Client: The target is a thioredoxin from Alkalihalobacillus: MSKIQEIQTLKQWEEIYMKSAERKAIILKYNEHCVICQRAYSEFEKFFSQYDKENVDVYIIDVVRSKPVSKQVANDLEVTHQSPQLIIMKDFDSVWCDNHQSIELKNIQAGSRKIS

The starting binder is a nanobody, with both chains numbered sequentially: QVQLQESGGGLVQAGGSLRLSCAASGSVSNITDMGWYRQAPGKEREFVATIIRDGRTYYADSVKGRFTISRDNAKNTVYLQMNSLKPEDTAVYYCAVKVRIGDSPLDKEDYWGQGTQVTVSS

Co-folded model of the target and the binder:
């Protein structure tokens, strides 16, 4: 049983970021009213439906509704904000980042192999 | 190259306290985060605690509230204060550090100490 979790508060992000000492995370930043973001979300869901690895959590961030979270993620991971943006996090660092149209199933799969 | 030296282990009665130290030497300017792991006989190595460069900390649930990690950046040393010790805390405790070895945050290496034995008797 797996589900994509939304990060809505700075406290939630802080817990997730510090937990990266033990757990990896795949994070999609998106804006639900953007066509490119909707496509990226669809590709993200395809990946998630066939992905189930221990110690890897999967998250989304709405970059408009949760803008402070989106900013803090960029600061903590030292990744310039983009939307949509897919980030794979391990041990307090971004180890993979795809932006805009590059967020597609094959590329997410390639990034996920960096954390297997 | 980073070398790690743990100290402070030993035998203690349940309810007691120990303080572990781990001093890093060598190419220490690029250490990003420092942490502690432990391994009991017949079990897999497990995470205990970590502290990152800006001072934020994270603990395994099994030690939260009882253990405190800290670091002295001037001495490049990480500490683990272990209070209210239980027999199940008996293990070899390993210091670990991560070092950025290039220009990218993706270029990190792990260095491990030799371990120090902690034995908690009932």
């Amino acid at each position: 049983m797996s589900k994509i979790q939304e990060i809505q508060t700075l406290k939630q992000w802080e817990e997730i970021y510090m937990k990266s000492a033990e757990r990896k995370a795949i994070i999609l930043k998106y804006n639900e009213h953007c066509v490119i973001c909707q496509r990226a979300y669809s590709e993200f869901e395809k990946f998630f439906s066939q992905y189930d690895k221990e110690n890897v959590d999967v998250y989304i961030i709405d970059v408009v509704r949760s803008k402070p979270v989106s900013k803090q993620v960029a600061n903590d991971l030292e990744v310039t904000h983009q939307s949509p943006q897919l980030i794979i996090m391990k041990d307090f660092d971004s180890v993979w980042c795809d932006n805009h149209q590059s967020i597609e199933l094959k590329n997410i799969q390639a990034g996920s192999r960096k954390i297997s | 190259q980073v070398q790690l030296q743990e100290s402070g282990g030993g035998l203690v009665q349940a309810g007691g306290s120990l303080r572990l130290s781990c001093a890093a030497s060598g190419s220490v300017s690029n250490i990003t985060d420092m942490g502690w792991y432990r391994q009991a006989p017949g079990k897999e190595r497990e995470f205990v605690a970590t502290i990152i460069r800006d001072g934020r900390t994270y603990y395994a649930d099994s030690v939260k509230g009882r253990f405190t990690i800290s670091r002295d950046n001037a001495k490049n040393t990480v500490y683990l204060q272990m209070n209210s010790l239980k027999p199940e805390d008996t293990a070899v405790y390993y210091c670990a550090v991560k070092v950025r070895i290039g220009d990218s945050p993706l270029d990190k290496e792990d260095y491990w100490g030799q371990g120090t034995q902690v034995t908690v008797s009932s």

What is the site like?

Consultant: The target offers a helical face with Glu14, Tyr17, Met18, Ala21 and Glu22, an exposed Phe92, and a strand from Asp93 to Cys97. Asp76, Glu78, Asp91 and Asp93 make the area acidic. The nanobody's CDR2 lies against the helix, while CDR3 reaches Asp91 and the strand. The structures are predictions, and every effect on binding is inferred from their interface scores rather than measured.

Client: What happens with Thr57→Met and Tyr58→Glu in the binder's CDR2?

Consultant: That mutant scores far below the starting design and has no reliable pose. Thr57 only grazes the target's Met18, whereas Tyr58 rests on Met18, Lys19 and Glu22. A glutamate could be repelled by Glu22, but the two edits can't be separated.

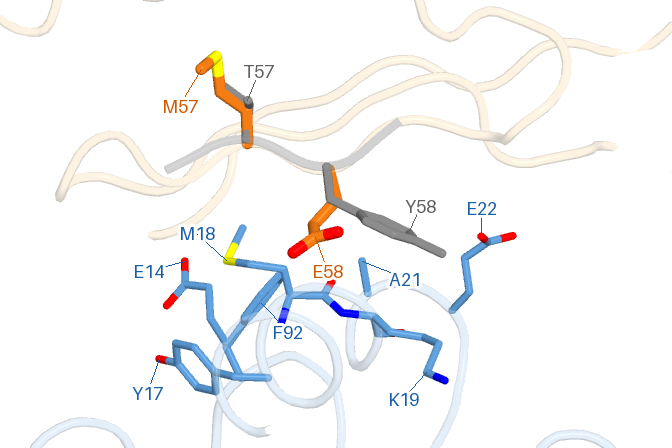
Thr57→Met and Tyr58→Glu overlaid on the starting pose near Met18 and Glu22, with old side chains gray, new ones orange and target residues blue. Each close-up shows one of several predicted models, with close polar atoms joined by dashes; the text counts only contacts that most of the models share.

Client: And Ile52→Thr, also in CDR2?

Consultant: It is predicted to weaken binding greatly. Ile52 sits against the target's Met18 and Phe92, and with threonine no trustworthy pose emerges. A smaller, more polar side chain probably covers that hydrophobic pair poorly.

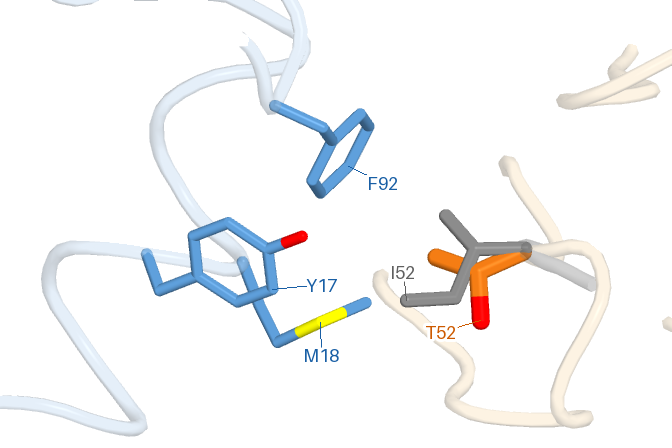
Ile52→Thr overlaid on the starting pose beside the target's Tyr17, Met18 and Phe92.

Client: How does Tyr58→Asn do alone?

Consultant: It is far inferior by the score, with no dependable placement on the target. A short, polar amide presumably can't replace the ring's packing along the target's Met18, Lys19 and Glu22.

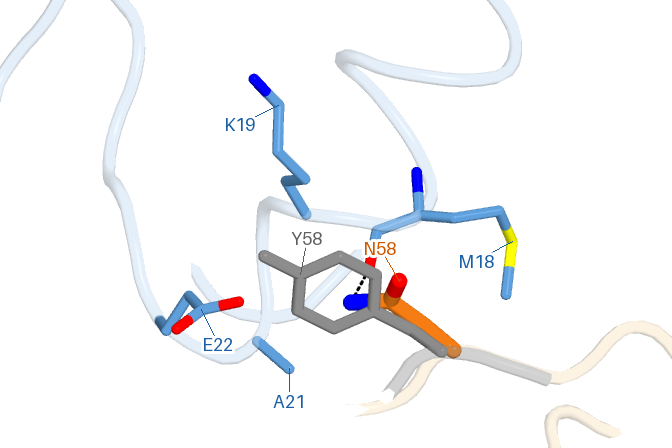
Tyr58→Asn with the target's Met18, Lys19, Ala21 and Glu22.

Client: What about Thr50→Ala, Ile52→Phe and Tyr58→Leu together?

Consultant: This mutant scores far lower, and its pose is uncertain. It reshapes much of CDR2's contact surface, including Thr50 against the target's Ala21 and Ile52 against Met18 and Phe92. All the replacements are nonpolar, so hydrophobicity alone seems insufficient, though I can't single out an edit.

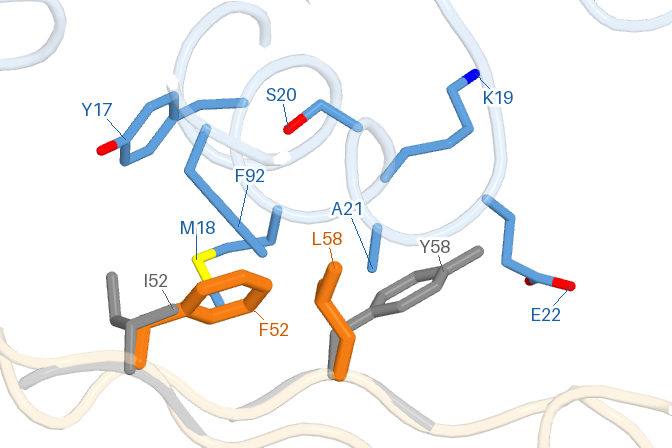
Ile52→Phe and Tyr58→Leu overlaid on the starting pose near the target's Met18, Glu22 and Phe92.

Client: Suppose Tyr58→Lys comes with Pro105→Tyr in CDR3?

Consultant: Predicted binding weakens sharply. The pair replaces both the ring on the target's helix and the proline touching its Asp93. Lysine might seem suited to Glu22, but no convincing complex forms, and either edit could be responsible.

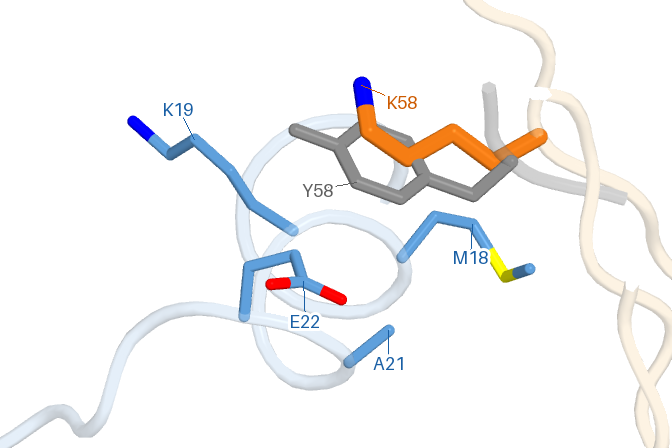
Tyr58→Lys near the target's Met18, Lys19 and Glu22.

Client: What do Arg53→Lys in CDR2 and Asp110→Lys in CDR3 do?

Consultant: They score above the starting design, so this mutant becomes the working design. Neither original residue has a lasting target contact, nor does Lys53 here, but Lys110 forms a salt bridge with the target's Asp91. The binder's Lys98 gains a bridge to Asp93, while its Arg56 loses one to Asp76. Reversing a negative charge beside an acidic loop is a plausible explanation, although that edit isn't isolated.

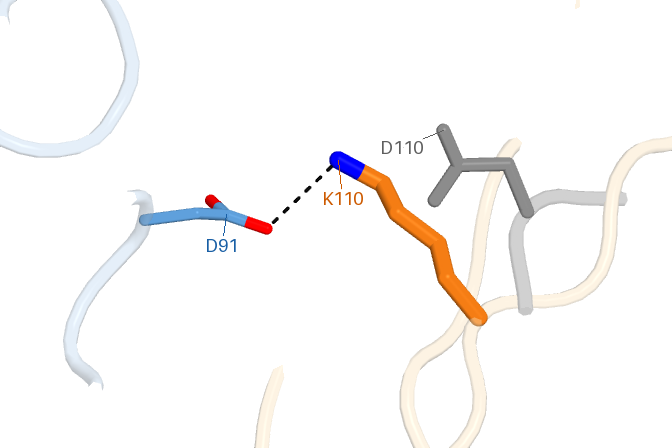
Asp110→Lys beside the target's Asp91.

Client: On that background, how about Thr50→Met, Tyr58→Phe and Lys108→Met?

Consultant: The mutant is inferior to the working design by the score, and the pose shifts. Met50 keeps the target's Phe92 but loses Ala21. Phe58 moves onto Tyr17, Met18 and Phe92, without tyrosine's hydrogen bond to Glu22. In CDR3, Met108 can't make lysine's salt bridges to Glu78 and Asp93. Those losses may all matter, as may the binder's Ile52 leaving Met18 and Phe92.

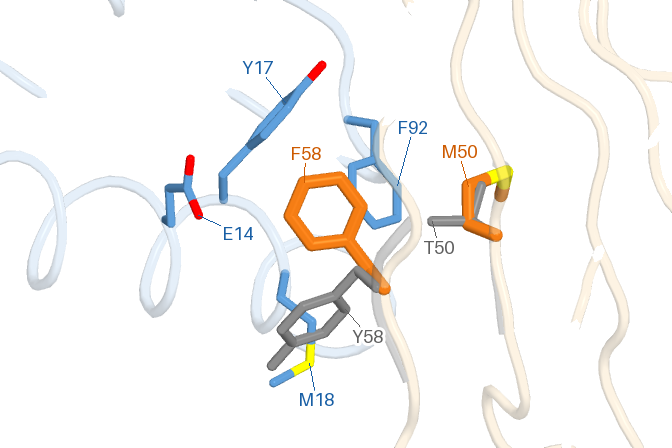
Thr50→Met and Tyr58→Phe near the target's Tyr17, Met18 and Phe92, with the earlier binder overlaid on the new pose.

Client: And Leu106→Phe in CDR3?

Consultant: It scores level with the working design and isn't kept. Leucine just brushes the target's Ser94, while the larger ring lies against Ser94 and Val95. There is room for it, but the added contact brings no clear benefit here.

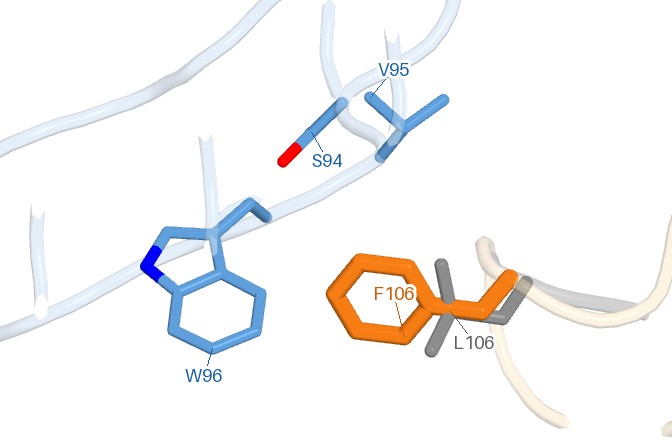
Leu106→Phe beside the target's Ser94, Val95 and Trp96.

Client: What about Ile101→Thr in the same loop?

Consultant: Predicted binding is essentially unchanged, so the working design stays. Neither side chain engages the target consistently, which probably makes polarity unimportant there.

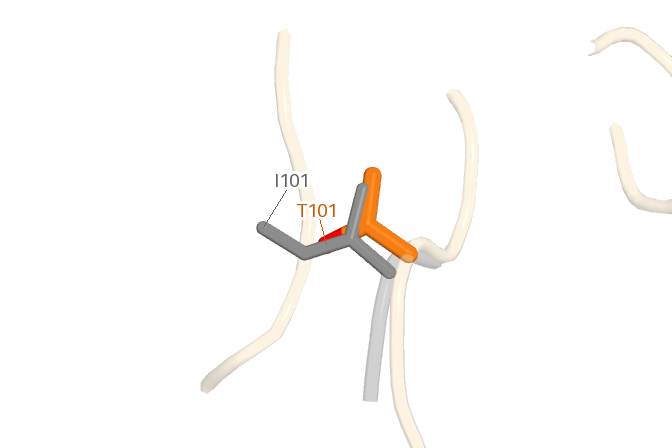
Ile101→Thr, with no target residue close enough to draw.

Client: What if Asp103→Arg accompanies Leu106→Phe?

Consultant: The score is about the same, and neither edit is carried forward. Phe106 again meets the target's Ser94 and Val95, but Arg103, like the aspartate, finds no stable partner. Positive charge apparently needs an acid within reach to help.

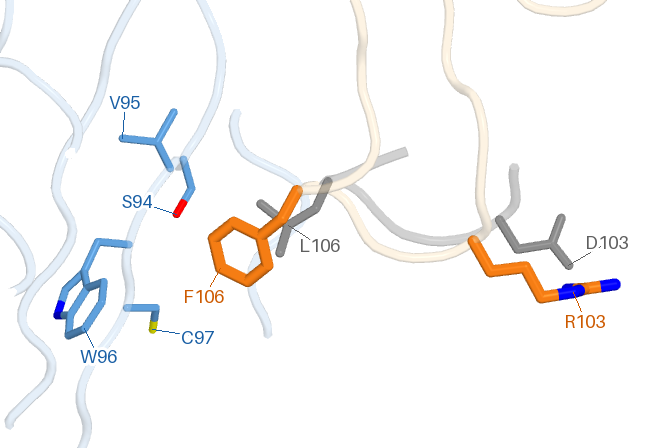
Asp103→Arg and Leu106→Phe, with the target's strand from Ser94 to Cys97.

Client: How does Tyr58→Pro fare?

Consultant: It is predicted to strengthen binding and joins the working design. Tyrosine lies along the target's Met18, Lys19 and Glu22, hydrogen-bonding to the last; proline instead nestles against Met18 and Phe92. The binder's Ile52 trades Met18 for Tyr17, and its framework Tyr37 gains a hydrogen bond to Asp91. Proline's compact, rigid ring may suit this arrangement. Phe58 also reaches Met18 and Phe92 in a lower-scoring mutant, so touching them is no guarantee.

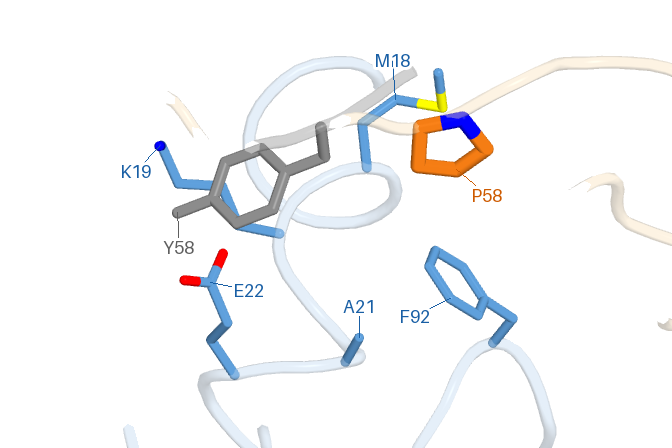
Tyr58→Pro with the target's Met18, Glu22 and Phe92.

Client: And Val28→Thr in CDR1?

Consultant: The score hardly moves, and the edit is left out. These similarly shaped side chains both lack a regular contact with the target.

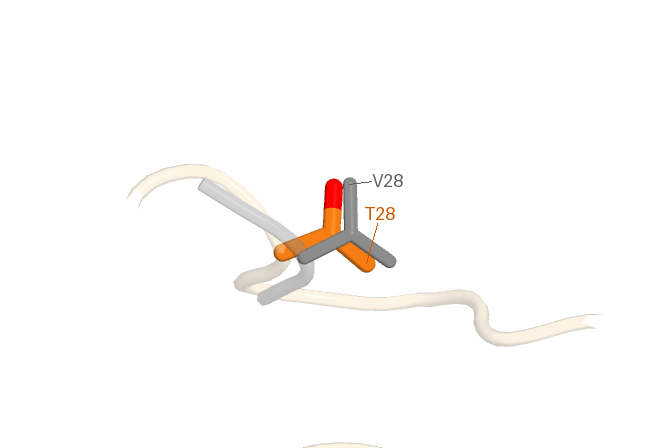
Val28→Thr, with no target residue near enough to show.

Client: What does Ile101→Thr do with Pro58 in place?

Consultant: It ties with the working design again and isn't adopted. Position 101 still stays clear of the interface with either residue.

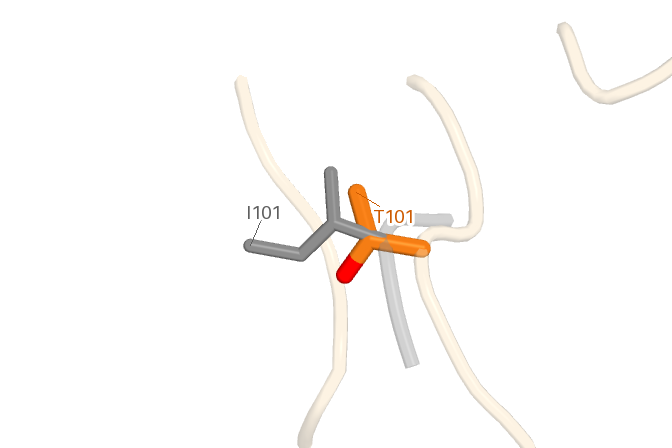
Ile101→Thr, with no target residue within drawing range.

Client: What about Thr50→Asp with Pro105→Ala?

Consultant: That pair scores below the working design. Asp50 retains threonine's contact with the target's Phe92 but puts a negative charge near Asp91. Ala105 touches Glu78 as proline does, while the binder's Lys108 loses its salt bridge to Glu78. Repulsion is a likely cost, though a more flexible CDR3 could contribute.

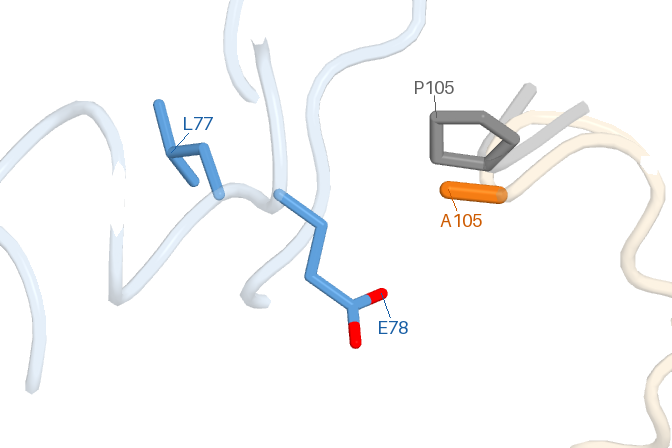
Pro105→Ala beside the target's Leu77 and Glu78.

Client: And Thr57→Ile, Ile101→Thr and Leu106→Phe combined?

Consultant: This mutant is superior by the score, and all three edits enter the working design. Ile57 only skims the target's Met18, as threonine does, and Thr101 remains uninvolved. Where Leu106 covers Ser94 and Val95, phenylalanine extends to Trp96 and Cys97, and the binder's Pro105 gains Val79. Broader strand packing may help, but Leu106→Phe alone is neutral on the Tyr58 background and Thr57→Ile is never isolated, so the credit stays with the combination.

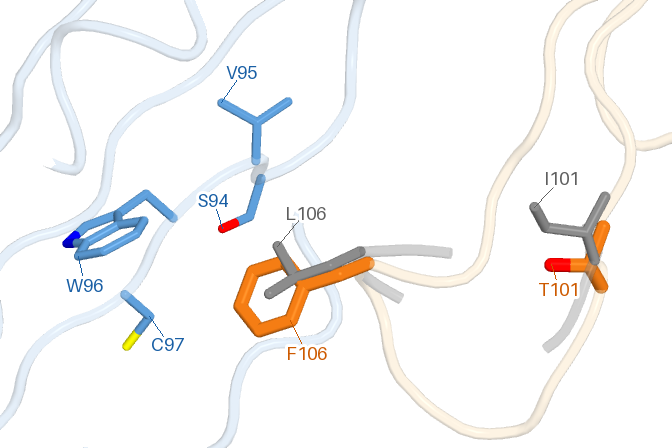
Ile101→Thr and Leu106→Phe, with the target's Ser94, Val95, Trp96 and Cys97.

Client: How about Pro105→Val?

Consultant: It scores on a par with the working design, so proline stays. Valine keeps the target's Glu78 and lets go of Val79, suggesting that the latter contact counts for little.

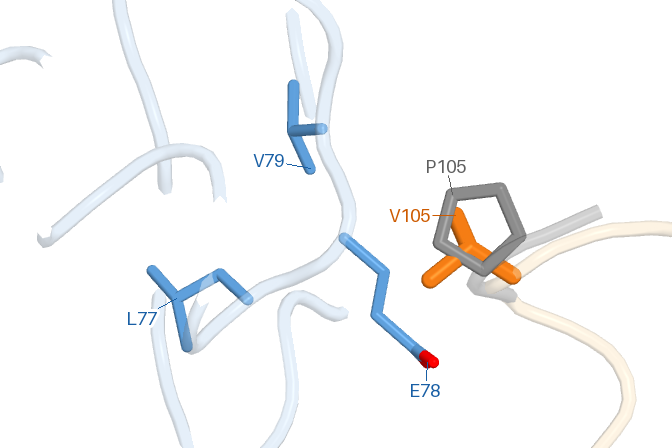
Pro105→Val near the target's Leu77, Glu78 and Val79.

Client: Which design comes out best overall?

Consultant: The one carrying Arg53→Lys, Thr57→Ile, Tyr58→Pro, Ile101→Thr, Leu106→Phe and Asp110→Lys. It scores far above the start, and its interface is predicted with confidence: QVQLQESGGGLVQAGGSLRLSCAASGSVSNITDMGWYRQAPGKEREFVATIIKDGRIPYADSVKGRFTISRDNAKNTVYLQMNSLKPEDTAVYYCAVKVRTGDSPFDKEKYWGQGTQVTVSS

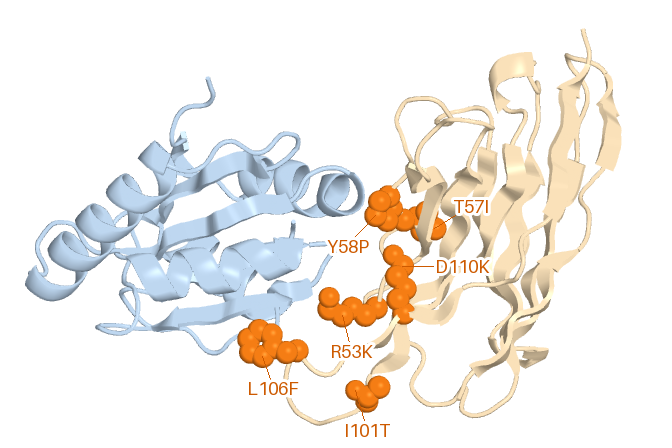
The final complex, with the target pale blue, the binder pale orange and side chains that differ from the start as orange spheres.

Client: So what does this target want from a binder?

Consultant: The predictions favor closely fitting nonpolar side chains over the target's Tyr17, Met18 and Phe92, supplied by the binder's Ile52 and Pro58, with Thr50 alongside. Along the strand from Ser94 to Cys97, they accommodate an aromatic ring at binder position 106.

Around those patches, they favor positive charges that can reach the target's acids. In the final model, the binder's Arg56 pairs with Glu14 and Asp76, Lys98 with Asp91 and Asp93, Arg100 with Glu78, Lys108 with Glu78 and Asp93, and Lys110 with Asp91. Lys53 now also bridges to Asp93 and hydrogen-bonds to Tyr17.

They argue against threonine at binder position 52 and asparagine at 58. From combined edits, they also caution against charge at 58, an acid at 50 and removing the charge at 108. The edits at 28, 101 and 103, which make no lasting target contact, show no benefit of their own.